Nanobody variants against a bacterial OHCU decarboxylase

The target was a bacterial 2-oxo-4-hydroxy-4-carboxy-5-ureidoimidazoline (OHCU) decarboxylase, an enzyme of uric acid breakdown. The site was a mostly helical surface formed by two stretches far apart in the chain, and the binder was a 117-residue nanobody.

Target sequence: MTTIDEALEGTTPLAEKVRAGGPYRSTAEVVARMRAVLPELTEAERVATLNAHPRIGEDKSRLSSRSLEEQGGDQLPELARLNAEYERRFGFRFVVFVNKRPKAAIVEVLRTRLRRSRDDEMDEGLQAIVDIAADRLSR

Starting nanobody: QLQLVESGGGLVQAGGSLRLSCTASGSSYSMGWFRQGPGKEREFVAYISRNGIRTYYADSVKGRFTISRDNAKNTLYLQMNSLKSEDTAVYYCAAIKRSRNTASAVWGKGTRVTVSS

Here is the predicted structure of the unmutated complex.
Amino acid sequence: MTTIDEALEGTTPLAEKVRAGGPYRSTAEVVARMRAVLPELTEAERVATLNAHPRIGEDKSRLSSRSLEEQGGDQLPELARLNAEYERRFGFRFVVFVNKRPKAAIVEVLRTRLRRSRDDEMDEGLQAIVDIAADRLSR
Amino acid sequence: QLQLVESGGGLVQAGGSLRLSCTASGSSYSMGWFRQGPGKEREFVAYISRNGIRTYYADSVKGRFTISRDNAKNTLYLQMNSLKSEDTAVYYCAAIKRSRNTASAVWGKGTRVTVSS
Repeated sequence: MTTIDEALEGTTPLAEKVRAGGPYRSTAEVVARMRAVLPELTEAERVATLNAHPRIGEDKSRLSSRSLEEQGGDQLPELARLNAEYERRFGFRFVVFVNKRPKAAIVEVLRTRLRRSRDDEMDEGLQAIVDIAADRLSR
Repeated sequence: QLQLVESGGGLVQAGGSLRLSCTASGSSYSMGWFRQGPGKEREFVAYISRNGIRTYYADSVKGRFTISRDNAKNTLYLQMNSLKSEDTAVYYCAAIKRSRNTASAVWGKGTRVTVSS
């Protein structure tokens, strides 16, 4: 069974507030609580919650750039560049619920979201964190 | 000082519709609707970004409720269709102020919605 902390990438400010409000009777109740507490987070807490998520396309066992390019991994350098640009512009990590989409589709999402305001991106990223957590809790 | 005033609540039969309004006294923020049923914790209903482009809904209301805003009038709306008895609650408007070090939601006083069978 996935814990609240595991679903939210650790002991984040969001995870702490949700855990404090338990116990919960269902996954649906936990997810509803996650969304209900988002307004209670300070901006610093929102950033910390976003930054707990790993960068999309990043993996410690990553193959070399040459190997990835030879095997059709040409989207990874563009994701890395766009992730860096996103974090430089907004001051927090890009978070998206991938939901089995290919990397090329995620590149386009990232390009689109780079054109939005910081406030909109903070809101979008936090909702994506909850969407990801909901998926993890549903297994 | 930001103030939020909800209106539009009332008694309605199941299957009916209501439209809630929330008028803000000041600057626009990301805003939402929340509700609290008898003996329950406050729960999320719907959320809309500052510019009105991004919206999110609780699973329980998707397809039935629509959040919108008119920034020229500083007004937030919730159109509620296909109402069910479980939608009975006090509905609260919230504005989310952003502060580095403080939690910053501002809440209205609420408007009561009662859905009869």

One stretch of the site ran from target V31 to R46, and the other from R116 to Q127. In the starting model, binder F34, F44, I96, A103 and A105 rested against the first, while S30, Y47, R50, N51, R54, Y56 and R98 made polar contacts with the second. All structures and outcomes here came from prediction, and no affinity was measured. Each mutant was made from and compared with the best design so far, which I call the parent.

Once R98E was made, the predicted interaction with the target was severely undermined. Binder R98, in CDR3, had formed salt bridges with target D119 and D123, although it also sat near target R46. The mutant could not be placed reliably. Presumably, facing two aspartates with another acid cost more than any attraction to R46 could repay.

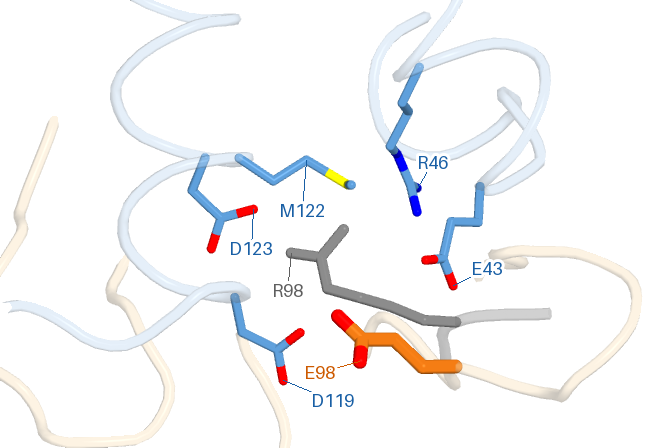
R98E laid onto the parent's pose, with the old side chain in gray, the new one in orange, and target E43, R46, D119, M122 and D123 in blue. Dashes in these pictures mark polar contacts in a single prediction; the text goes by what most predictions agree on, which may be fewer bonds.

With Y56H, the nanobody was predicted to bind worse. This tyrosine, at the end of CDR2, had hydrogen-bonded to target E124 and leaned on Q127. Histidine is shorter and may have been unable to do both jobs, but the mutant's pose was too uncertain to confirm that.

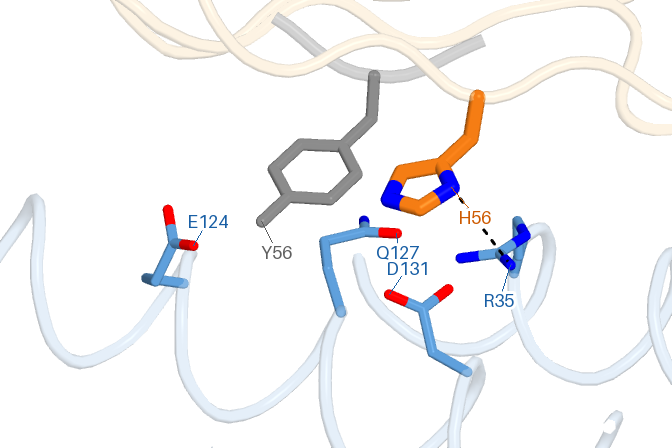
Y56H beside target R35, E124, Q127 and D131.

What was modeled next was Y56Q, R98H and A105W together, and the combination appeared to impair binding greatly. It replaced the same tyrosine and arginine, and put the largest side chain where a methyl group had met target P39. No dependable complex emerged. Histidine is mostly neutral and makes a poor substitute in a salt bridge, but the blame could not be assigned to one mutation.

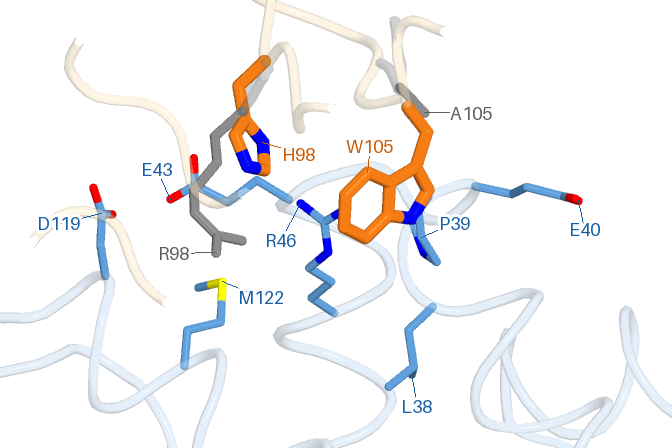
R98H and A105W laid onto the parent's pose, near target P39, E40, R46 and D119.

Checked in silico, the combination of S49D, S104D and A105I looked like a major downgrade. Binder S49 and S104 had only grazed target D120 and P39, respectively, while A105 had sat against that proline. The mutant had no settled binding mode. Adding an acid beside D120 and crowding P39 were both plausible causes, which this mutant could not separate.

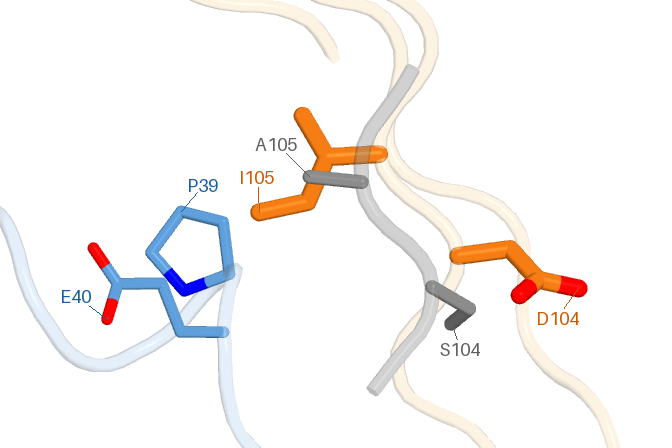
A105I and S104D beside target P39 and E40.

Given A103R, the model expected sharply diminished binding. This CDR3 alanine had been tucked against target E40, so arginine might have seemed a natural salt bridge partner. However, the prediction offered no trustworthy placement. My inference is that space mattered more here than complementary charge.

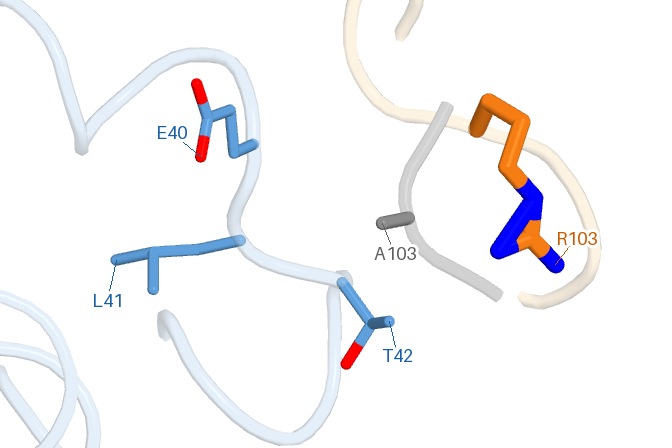
A103R beside target E40, L41 and T42.

For R54W, predicted affinity was lower than the parent's. Binder R54, in CDR2, had mixed surroundings, with a salt bridge to target E124 and the like charge of target R116 close by. Tryptophan removed both the attraction and the repulsion. Its broad, rigid ring may have been hard to accommodate, though there were no reliable new contacts to inspect.

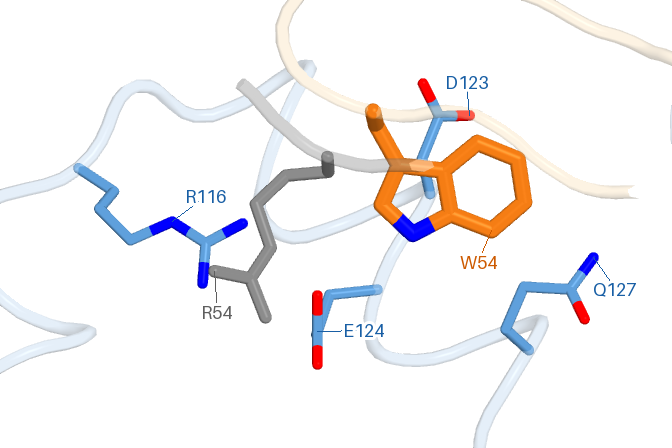
R54W beside target R116, D123, E124 and Q127.

Once R54E was introduced, the modeled interaction was greatly weakened. Glutamate could in principle have paired with target R116, but it gave up the bridge to E124 and brought negative charge toward D120, D123 and E124. The pose became uncertain, probably because those acids outweighed the lone arginine.

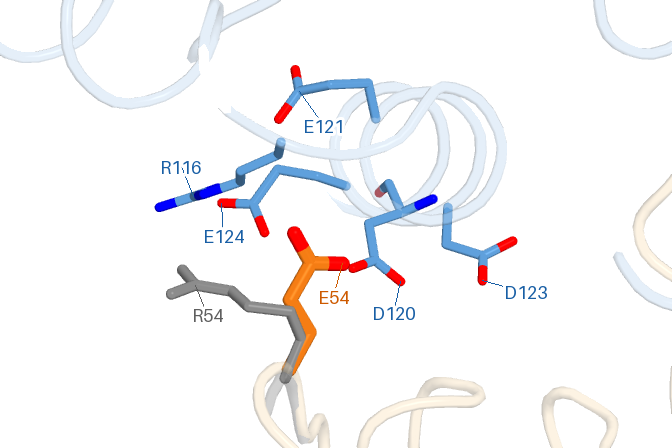
R54E laid onto the parent's pose, near target R116, D120, E121, D123 and E124.

With S104G, the nanobody was expected to bind far worse. The serine had merely brushed target P39 and the mutant gave no clear pose, so the contacts did not explain the loss. One possibility is that glycine made the end of CDR3 too flexible.

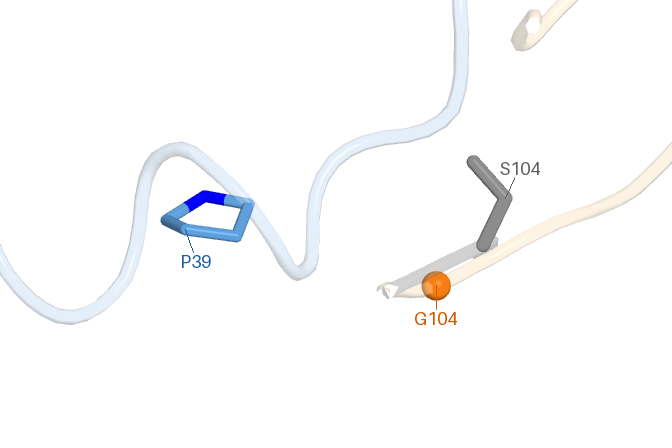
S104G laid onto the parent's pose, near target P39.

The mutation modeled next was K97Y, and it appeared to impair binding severely. Binder K97 had no consistent contact with the target, and the mutant could not be positioned with confidence. Again the contacts gave no answer, although the lysine may have helped shape CDR3.

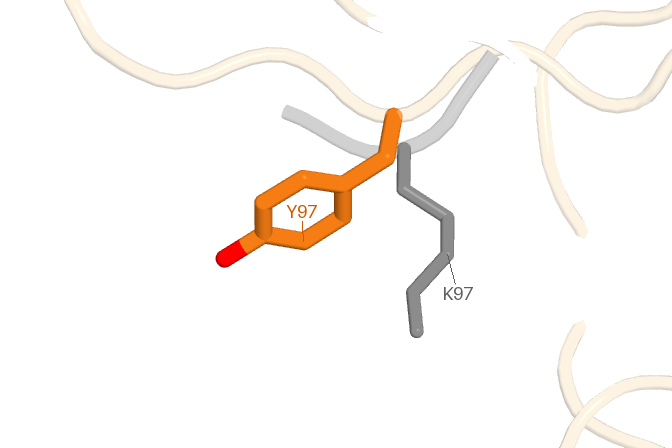
K97Y laid onto the parent's pose, with no target residue close enough to be drawn.

Checked computationally, R54V looked like a large upgrade, and it became the parent. In place of arginine's salt bridge, valine nestled against target D120, D123 and E124, with no positive charge left there to oppose R116. The pose also shifted. Binder D59 gained a salt bridge with target R35, and binder R98 gained hydrogen bonds to the backbone of target P39 and L41. In exchange, binder S30 lost its hydrogen bond to target D123, and binder F34 came away from target A36 and P39.

Relief of repulsion could not be the whole explanation, since tryptophan and glutamate had also removed the positive charge. The reading that fit all three was that position 54 favored something both compact and uncharged. Even acidic residues offer carbon atoms to pack against, and valine may have let the nanobody settle onto them.

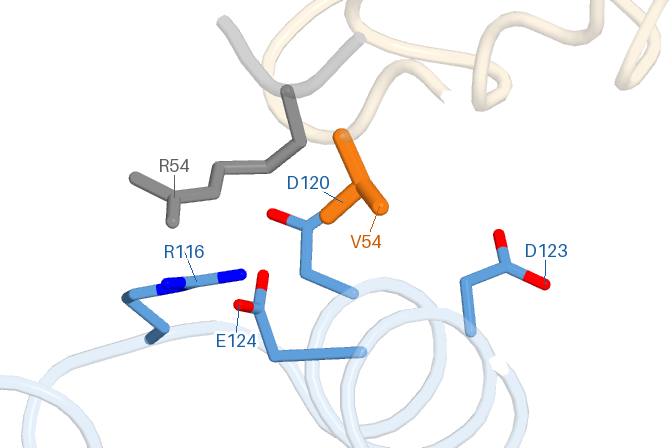
R54V beside target R116, D120, D123 and E124.

Given A103L on this new parent, the model expected much poorer binding. The alanine had been lying against target E40 and T42, and with leucine no convincing complex formed. A charged and a hydrophobic replacement had now both fared badly, which pointed to size as the problem.

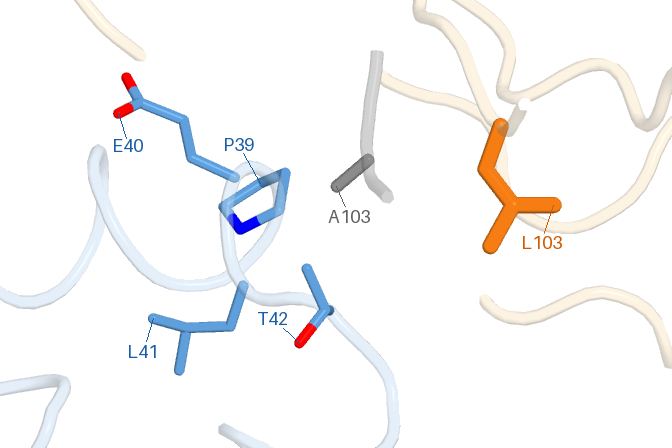
A103L laid onto the parent's pose, near target P39, E40, L41 and T42.

For S99F, computed affinity was far below the parent's. Binder S99 had made a main-chain hydrogen bond with the backbone of target E43. Phenylalanine has the same backbone groups, yet the mutant lacked a well-defined pose. Its ring may have kept the two chains from approaching closely enough.

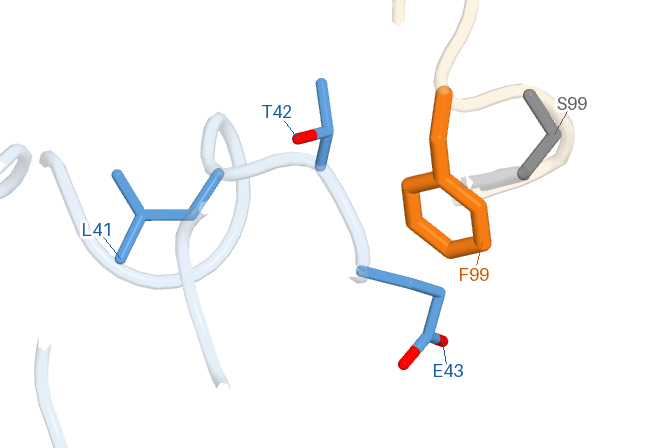
S99F laid onto the parent's pose, near target L41, T42 and E43.

Once I96F was made, the predicted interaction was strengthened, and the mutation was carried forward with R54V. At the base of CDR3, phenylalanine lay against target P39 just as isoleucine had, and binder Y47 now reached that proline too. Binder V54 lost its packing with target E124, as did binder A103 with target E40. Aromatic faces pair well with proline rings, which probably outweighed those losses.

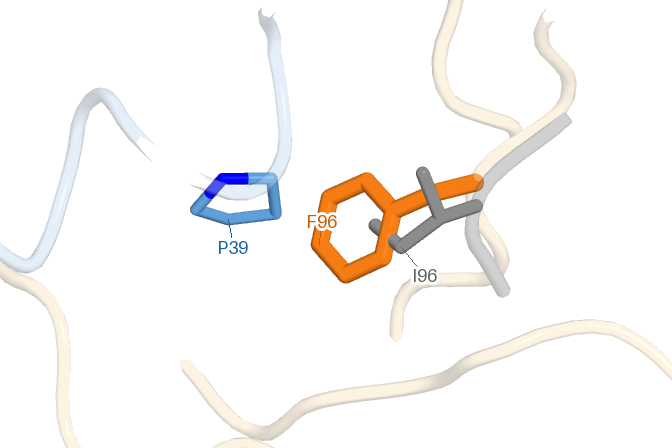
I96F beside target P39.

With I53R, the nanobody was predicted to bind about equally well, so the parent was retained. This CDR2 isoleucine had only skimmed target R116 and D120. Arginine stayed on the fringe of D120 without forming a salt bridge, suggesting that the position contributed little.

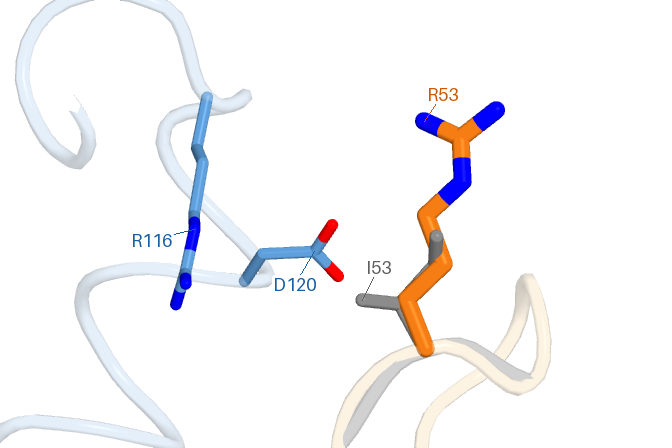
I53R beside target R116 and D120.

What was modeled next was S30G, N51S and N101D together, and the set appeared to enhance binding, so all three were kept. Their own contacts hardly changed. Binder position 30 still had no steady partner, S51 hydrogen-bonded to target D120 as asparagine had, and position 101 remained at the edge of target T42 and A44. Elsewhere, binder S49 gained packing against target D123, and binder V54 regained it with target E124. A shorter residue at 51 may have let CDR2 sit closer, but no single mutation could be credited.

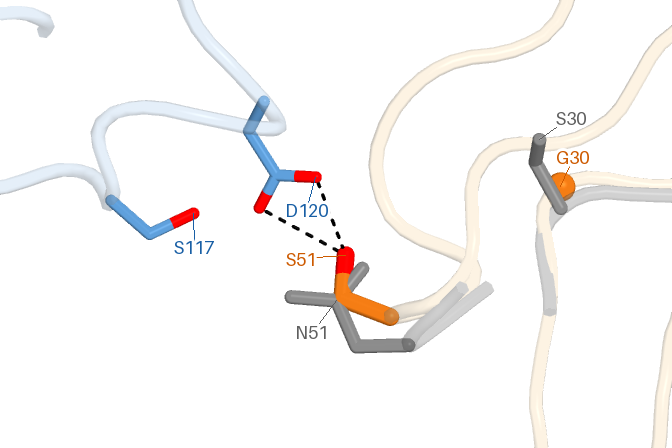
N51S and S30G with target S117 and D120.

The best design overall carried S30G, N51S, R54V, I96F and N101D. It had a confidently modeled interface and was predicted to bind far better than the start.

Final nanobody: QLQLVESGGGLVQAGGSLRLSCTASGSSYGMGWFRQGPGKEREFVAYISRSGIVTYYADSVKGRFTISRDNAKNTLYLQMNSLKSEDTAVYYCAAFKRSRDTASAVWGKGTRVTVSS

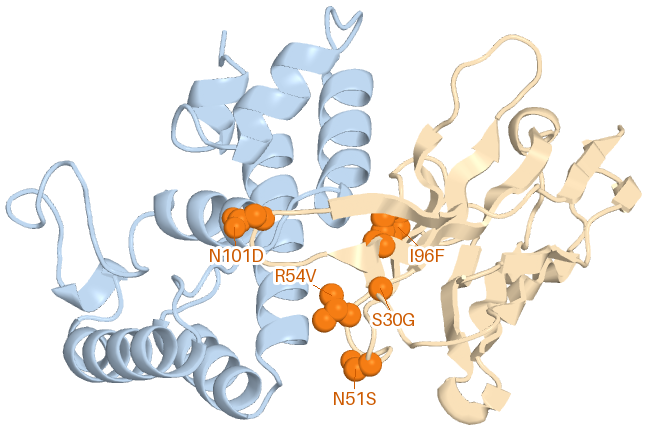
The whole final complex, with the target in pale blue, the binder in pale orange, and side chains that differ from the start as orange spheres.

Against the target's acidic helix, the predictions favored a compact, uncharged side chain at binder position 54, surrounded by polar partners. In the final model, binder S49 and S51 hydrogen-bonded to target D120, binder Y47 did so with D123, and binder R50 paired with D119. Over target R35 to P39, they favored aromatic packing from binder F44, Y47, Y56 and F96, plus an acid at binder position 59 for R35.

In CDR3, the predictions favored keeping arginine at 98, which ended up bonding to the backbone of target P39 and L41 in place of its original salt bridges. They also favored small residues at 99 and 103, where binder S99 and R100 paired main chains with target E43 and A44, and binder A103 rested on target T42. The things to avoid on the binder were acids at 54 or 98, bulk at 54, 99 or 103, histidine at 56, and the assumption that K97 and S104 were free to change because they made so little contact.